Client: The target is a Thoeris anti-defense Tad2 family protein from an unclassified Blautia: MNIYNAVKQALQEKKVMYRREVAELLGCNIAVVIKPTNSYGCCVIETVRRMEGKWVVEKAGTLWNPTADDLQAEDWTSLE

The starting binder is a nanobody: QVQLVESGGGLVQAGGSLRLSCAASGITIIDNVMAWYRQDPGKQRALVARIFDDGTINYDDSVKGRFTISRDNAKNTVHLQMNSLKPEDTAVYYCNAVLMDRASPYWGQGTQVTVSS

Structure prediction before any mutation:
């Protein structure tokens, strides 16, 4: 889905969003996710790692600065 | 600005060796996931080797024991040592970076490796 629909769905469902291309490049044990929010002047980006069957935030989430590629991407996915 | 610059490709005879280098700027390679992919004509890019931020390494089965991925943190460079090369290793090799603070990946321009029989 495009970024507009991904943000809308993630906010409605209280989920995170990610790029499918990046998930394929990272494999099944690490992910880079976006948390849509209005609280910080931009959305939050986090790195999560699978540990003992659970996703654990590994890198403290900070402010996400989207690039032109991020804004134009069509492979945004909201939690699968 | 993030840049990945590949070098070290070329023509080599079967059984020979090459060392590919990917010099990174705008990022620190130790903090991110770095990989080498190959592309055959008419096919999608395929993983050759990947080194994670925690140092974990994955290899495609076809290159295990022949290729070694490594990183030189002082030079901010990732290497692919390619030994015992076969004609089947002929492809364009791409450096790839997945940054832990970016939603989109980065790719180098590719370097041609040609192995003659």
């Amino acid at each position: 889905m495009n970024i507009y629909n991904a943000v809308k769905q993630a906010l409605q469902e209280k989920k995170v969003m990610y790029r499918r291309e990046v998930a394929e490049l990272l494999g099944c044990n690490i992910a880079v996710v976006i948390k849509p929010t209005n609280s910080y002047g931009c959305c939050v980006i986090e790195t999560v790692r699978r540990m003992e069957g659970k996703w654990v935030v590994e890198k403290a989430g900070t402010l996400w600065n989207p690039t032109a590629d991020d804004l134009q991407a069509e492979d945004w996915t909201s939690l699968e | 600005q993030v840049q990945l610059v590949e070098s070290g490709g070329g023509l080599v005879q079967a059984g020979g060796s090459l060392r590919l280098s990917c010099a990174a700027s705008g990022i620190t390679i130790i903090d991110n996931v770095m990989a080498w992919y190959r592309q055959d004509p008419g096919k999608q890019r395929a993983l050759v080797a990947r080194i994670f931020d925690d140092g974990t390494i994955n290899y495609d089965d076809s290159v295990k024991g022949r290729f070694t991925i490594s990183r030189d943190n002082a030079k901010n460079t990732v290497h692919l040592q390619m030994n015992s090369l076969k004609p089947e290793d002929t492809a364009v090799y791409y450096c790839n970076a997945v940054l832990m603070d970016r939603a989109s990946p980065y790719w180098g321009q590719g370097t041609q490796v040609t192995v003659s029989s």

Where do they meet?

Consultant: At a site spanning the target's helical V22, L25 and L26 and strand residues I30, V32 and I45, with charged E21, R49, E58 and K59 nearby. The binder's Y37, N96, V98, P105 and W107 gather around target L25, whose backbone accepts a hydrogen bond from binder R50. Binder D53 and D54 form salt bridges with target R49.

Numbering is sequential along each chain, with no antibody scheme. All structures and binding effects here are computed predictions, not measurements. Each design is compared with the baseline, the best so far, and mutations always refer to the binder.

Client: What does P105Y do to binding?

Consultant: Nothing notable; predicted binding holds steady. In CDR3, tyrosine keeps proline's contacts with target V22 and L25 and also reaches E21. The extra contact brings no clear gain, so the starting design remains the baseline.

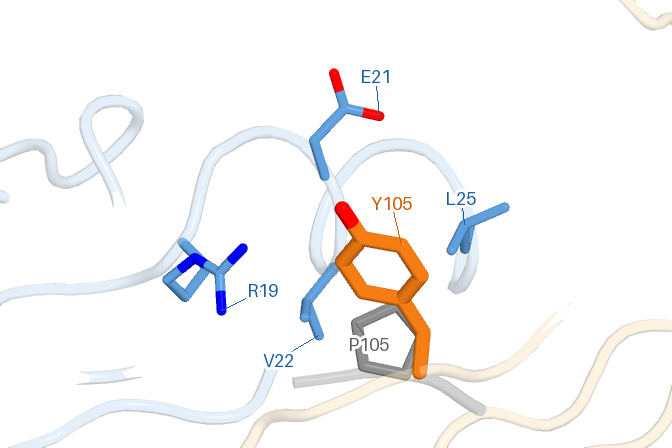
P105Y near target E21, V22 and L25, with the old side chain gray, the new one orange and target residues blue. The close-ups each come from a single predicted structure, whose polar contacts are dashed; some don't hold up in repeat predictions, and the text doesn't count them.

Client: Tell me what R50P, R102Y and S104Y do to affinity.

Consultant: They lower predicted affinity sharply, leaving no reliable pose. Proline cannot supply the hydrogen bond from CDR2's R50 to the target's L25 backbone. The tyrosines also add bulk where CDR3 only grazed the target, so either could be responsible.

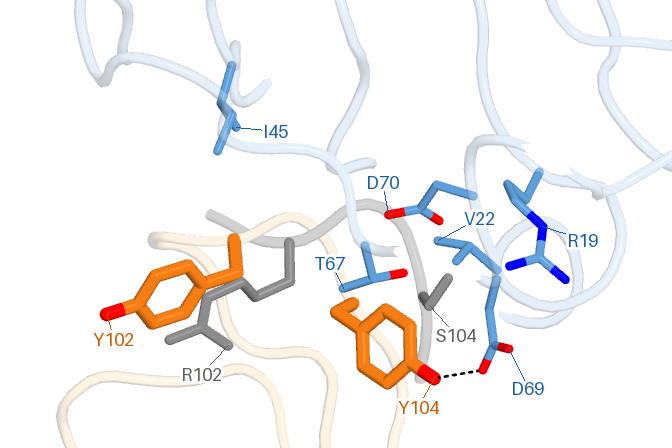
S104Y and R102Y with target V22, I45, T67 and D70.

Client: Does V33L improve binding?

Consultant: No, it makes predicted binding worse. This CDR1 position rests against target L26 with either side chain. The contacts don't explain the loss, though valine's compact shape may fit better.

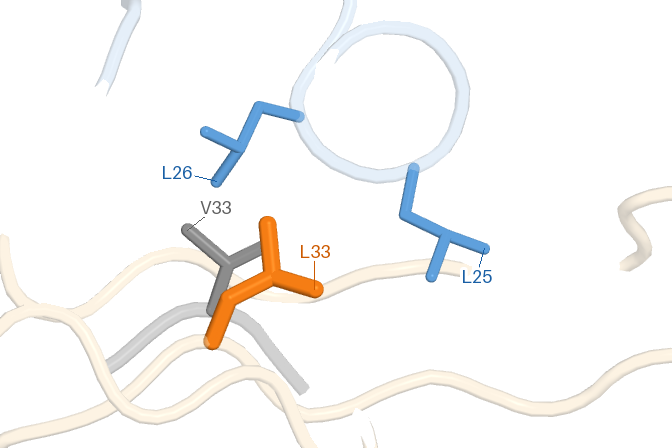
V33L beside target L25 and L26.

Client: Is the design with D53K, D101S and A103N better, worse or a tie?

Consultant: A predicted tie, so the baseline stays. CDR2's position 53 loses its salt bridge to target R49 and trades a like-charge neighbor, E58, for another, K59. In CDR3, S101 still skims target I45, while N103 settles against V32. Gains and losses may cancel.

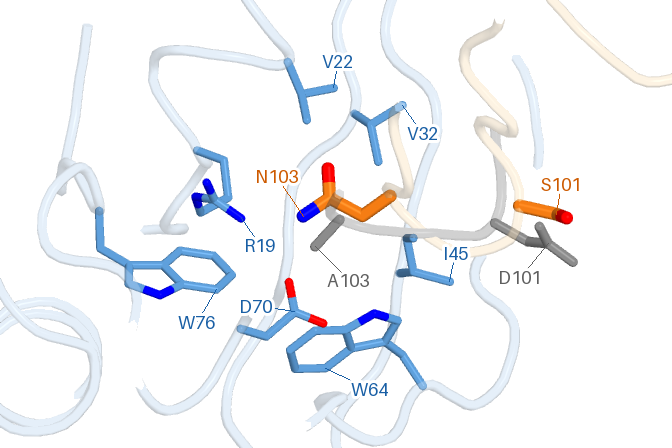
A103N and D101S with target V32, I45 and W64.

Client: What do D53N, N96A, L99M and S104G do to binding?

Consultant: They weaken it in the model. N53 loses the bridge to target R49, position 99 stays clear of the target, and G104 remains peripheral. The shorter A96 only brushes target L25, and binder P105 and W107 lose their packing there too. Despite new contacts elsewhere, thinner coverage of that leucine is a plausible cause.

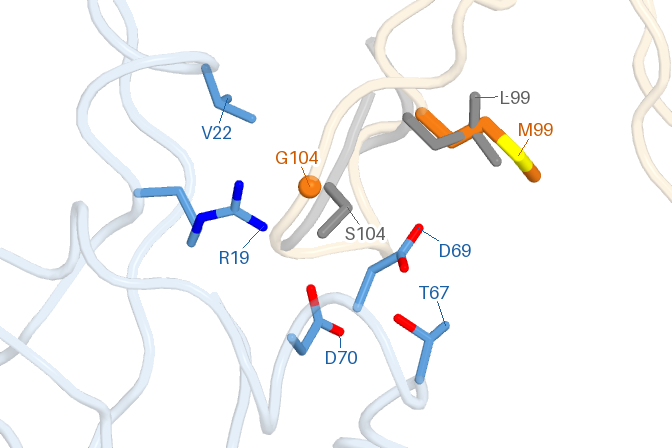
S104G and L99M with target R19, V22 and D70.

Client: Tell me what R50G, N96D, R102S and A103V do to affinity.

Consultant: Predicted affinity falls steeply, and the binder's placement becomes uncertain. Glycine removes the arginine that bonded to the target's L25 backbone, and D96 puts a charge where asparagine lay against that leucine. Both look costly, but neither can be separated from the mutations at the lightly touching 102 and 103.

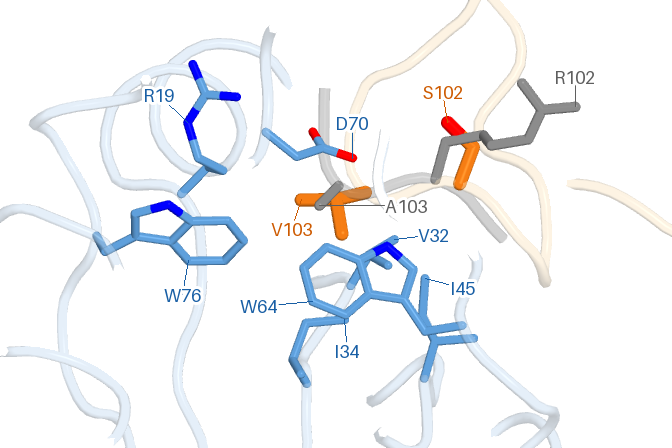
A103V and R102S with target V32, I34 and I45.

Client: Do D53P, N96F and P105Y improve binding?

Consultant: No, the prediction is worse. P53 gives up the bridge to target R49. F96 still touches target L25, but binder V98 and position 105 no longer do, although Y105 hydrogen-bonds to target E21. Since P105Y alone is neutral, suspicion falls on the other mutations or the combination.

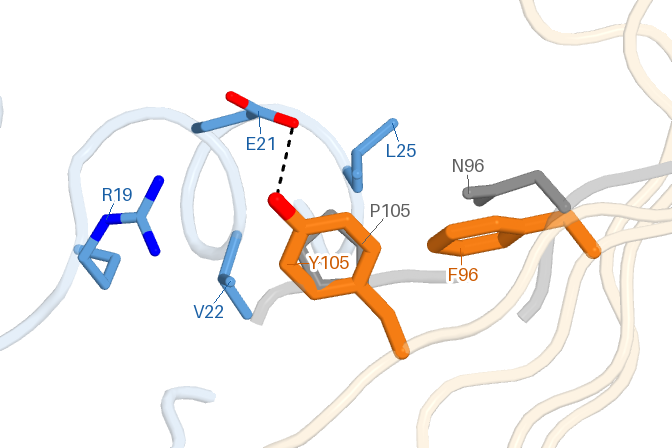
P105Y and N96F near target E21, V22 and L25.

Client: How would you tag R50M, D53P, V98M and D101E: better, worse or tie?

Consultant: Much worse, as modelled, with no dependable pose. Position 101 was marginal, but the others remove the hydrogen bond to target L25 and the bridge from D53 to target R49, and lengthen the side chain lying on target L25 and L26. No single culprit stands out.

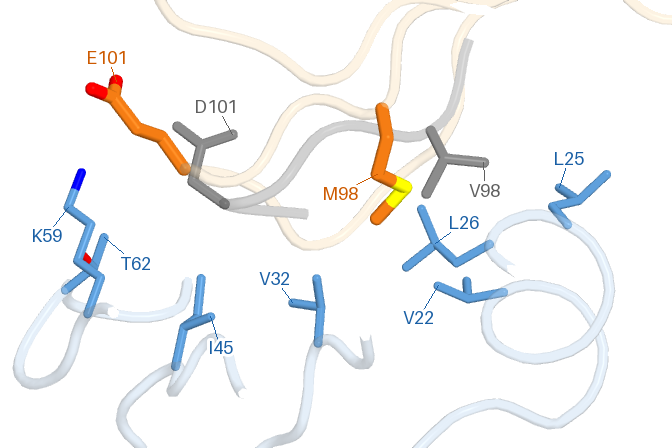
V98M and D101E with target L25, L26 and I45.

Client: What do R50L, F52L and D101S do to binding?

Consultant: They weaken predicted binding, and the pose is unresolved. F52L shrinks the CDR2 side chain on target I30, and D101S has already appeared in a tie. Leucine at 50 cannot replace arginine's hydrogen bond, and each R50 replacement so far accompanies a lost pose, though always alongside other mutations.

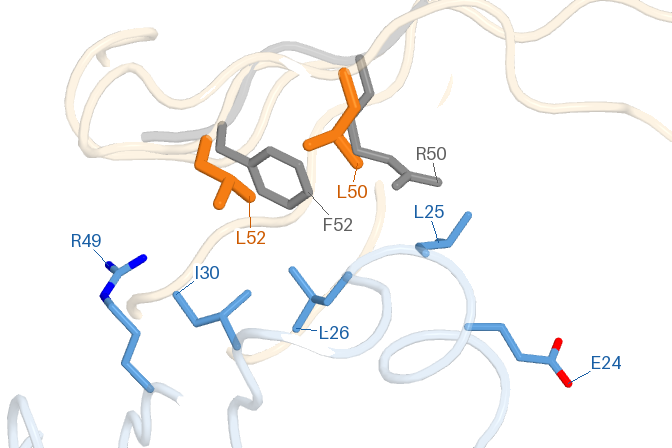
R50L and F52L with target L25, L26 and I30.

Client: Tell me what D101F, R102V and S104N do to affinity.

Consultant: They lower the expected affinity and leave no trustworthy pose. The original residues made only glancing contacts, 101 and 102 with target I45 and 104 around V22, which doesn't explain the drop. Perhaps they help shape CDR3.

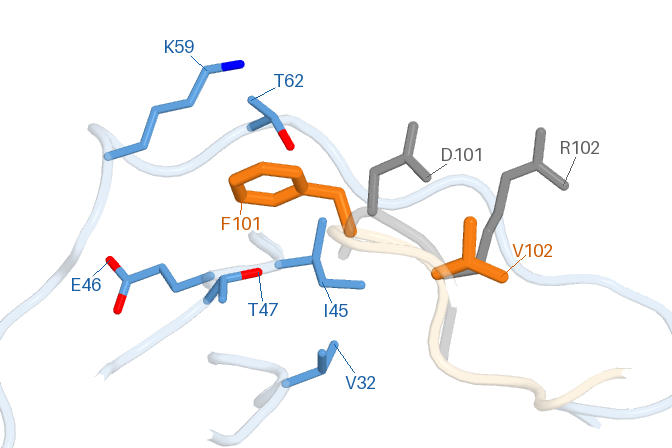
D101F and R102V with target V32, I45 and T47.

Client: Do D101S, R102Y, A103W and S104R improve binding?

Consultant: No, predicted binding is far worse, without a settled pose. Alanine 103 sat lightly by target V22, I34 and I45. Tryptophan there, flanked by tyrosine and arginine, may be more bulk than this stretch of CDR3 can accommodate.

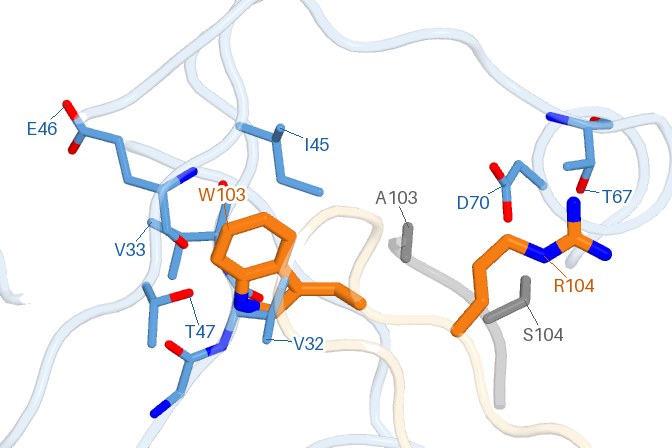
A103W and S104R, laid onto the baseline's pose, with target V32, I45 and D70.

Client: Better, worse or tie for D101K?

Consultant: Better, by prediction, and it becomes the baseline. Lysine grazes target I45, as aspartate did, and also W64. Elsewhere, binder F52 and M100 gain packing on target L26, and D53 bridges to target K59. With so little direct contact, the benefit may be indirect, perhaps from removing a negative charge in CDR3.

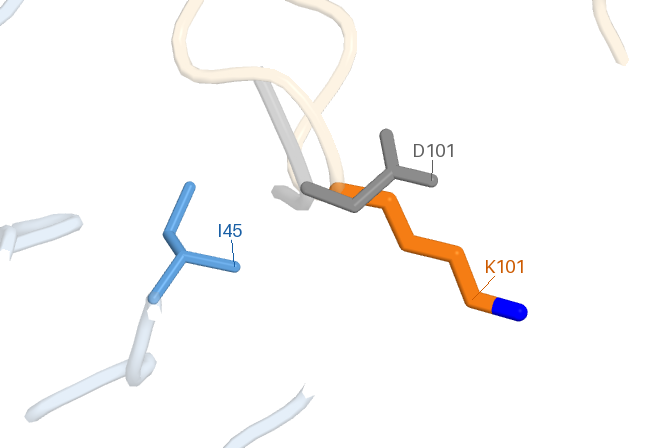
D101K beside target I45.

Client: What do F52G, V98D, A103T and P105R do to binding?

Consultant: They greatly weaken predicted binding, and no convincing pose remains. Glycine strips away the ring on target L26 and I30, while D98 and R105 bring charges to positions that lay against target L25. T103 alters a contact with target V32. Losing so much nonpolar packing is the likely problem.

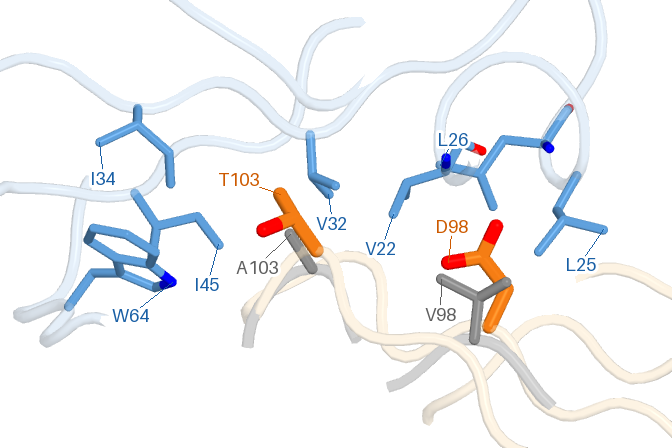
A103T and V98D, laid onto the baseline's pose, with target L25, L26 and V32.

Client: Tell me what I30S, F52L, M100L and K101S do to affinity.

Consultant: They raise predicted affinity, giving a new baseline. The binder's position 30 makes no steady contact either way. L52 keeps target I30 but leaves L26, L100 covers target I30 and V32, and S101 skims I45. Binder R50 adds a hydrogen bond to the target's E24 backbone, and D53 switches from target K59 to R49.

The leucines may suit this nonpolar patch, though no mutation is isolated. Evidently lysine at 101 is dispensable, and F52L can work in a design that keeps R50.

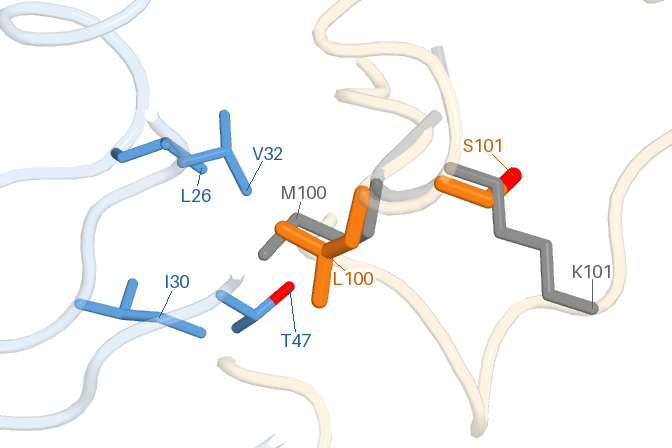
M100L and K101S with target L26, I30 and V32.

Client: Do V33F, L52W, R102S and P105D improve binding?

Consultant: No, they make modelled binding much worse, and the pose shifts. Both new rings touch target L26 and I30, but binder R50 loses its bond to target E24 and D53 trades target R49 for K59. S102 retains a backbone hydrogen bond to target W64, while D105 puts a negative charge beside target E21. Crowding and repulsion could both contribute.

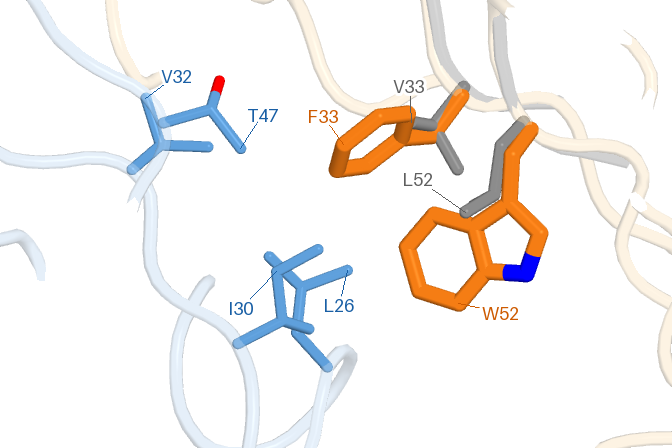
L52W and V33F near target L26 and I30, with the old binder laid onto the new pose.

Client: How would you tag I29G, D31E and P105Y?

Consultant: Better in the prediction, so all are carried forward. In CDR1, position 29 stays off the target, while the longer E31 reaches target K59 for a salt bridge that aspartate lacked. Y105 keeps the packing on target V22 and L25 and hydrogen-bonds to E21. Binder N96 regains target L25, though R102's bond to target W64 is lost. P105Y alone was neutral earlier, so the gain may depend on the CDR1 mutations.

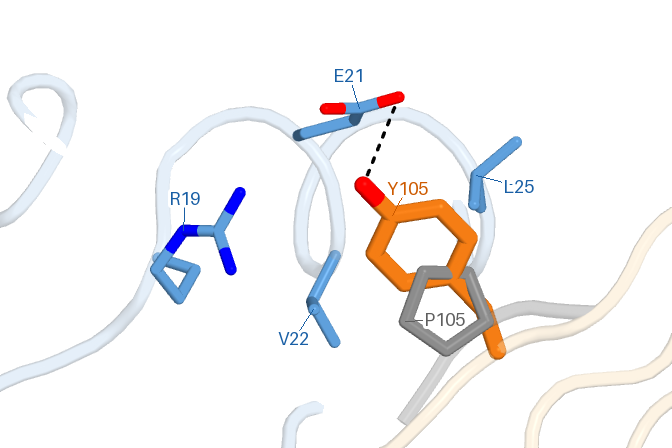
P105Y with target R19, E21, V22 and L25.

Client: What does L100R do to binding?

Consultant: It weakens predicted binding. Arginine keeps target L26 and I30, hydrogen-bonds to the target backbone at A31 and V48, and bridges to E58. However, it leaves V32 and approaches positively charged R49, and binder E31 loses target K59. The new polar contacts apparently don't repay those losses and the cost of taking a charge out of water.

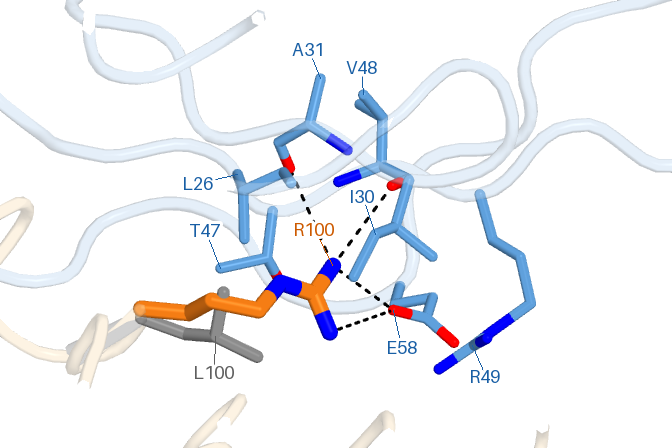
L100R with target L26, I30, R49 and E58.

Client: Tell me what V33N does to affinity.

Consultant: It lowers predicted affinity a great deal. Valine sat against target L26, whereas polar asparagine only brushes L26 and I30, and binder L100 loses target L26 too. Together with V33L, this suggests the position needs both nonpolar character and a compact shape.

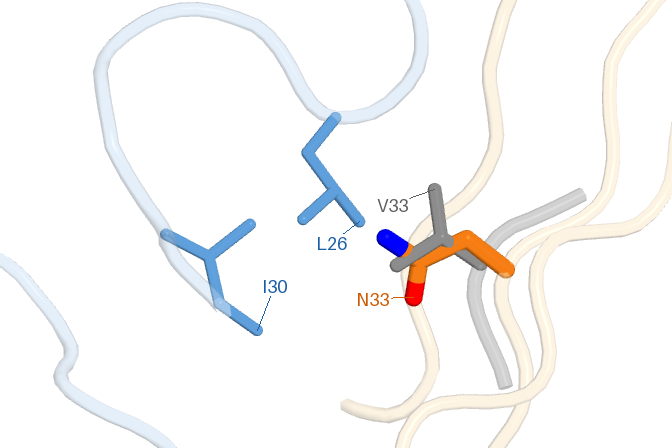
V33N beside target L26 and I30.

Client: Does Y105W improve binding?

Consultant: No, it's roughly neutral in the model, and tyrosine stays. Tryptophan preserves the hydrogen bond to target E21 and the packing on V22 and L25, and extends to R19. Meanwhile, binder A103 replaces L100 against target V32. Either ring seems to serve here.

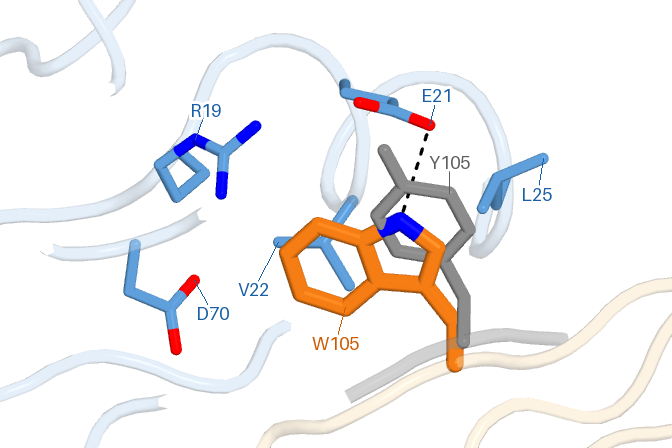
Y105W with target R19, E21, V22 and L25.

Client: Which design is best overall?

Consultant: The one carrying I29G, I30S, D31E, F52L, M100L, D101S and P105Y relative to the start. It has a confidently modelled interface and far better predicted binding: QVQLVESGGGLVQAGGSLRLSCAASGITGSENVMAWYRQDPGKQRALVARILDDGTINYDDSVKGRFTISRDNAKNTVHLQMNSLKPEDTAVYYCNAVLLSRASYYWGQGTQVTVSS

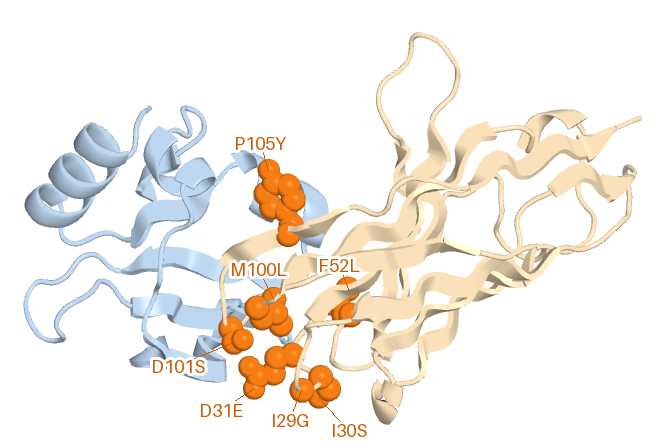
The final complex, with the target pale blue, the binder pale orange and side chains that differ from the start as orange spheres.

Client: What does this target want from a binder?

Consultant: The predictions favor close, mostly nonpolar coverage of target L25, L26, I30 and V32. Binder Y37, N96, V98 and W107 surround target L25, V33 meets L26, and leucines at 52 and 100 cover I30, with L100 reaching V32. Single mutations support valine at 33 and leucine over arginine at 100.

Around that core, they favor R50 bonding to the target's E24 and L25 backbone, acidic residues at binder 31, 53 and 54 facing target K59 and R49, and an aromatic hydrogen-bond donor at 105 beside target E21. Those preferences are less certain, resting on modelled contacts and mostly combined mutations. At 101, both lysine and serine appear in improved designs.

They argue against larger or polar residues at 33, new charges against the target's leucines, and probably replacing R50 or loading positions 102 to 104 with bulk. Added contacts alone do not ensure better predicted binding.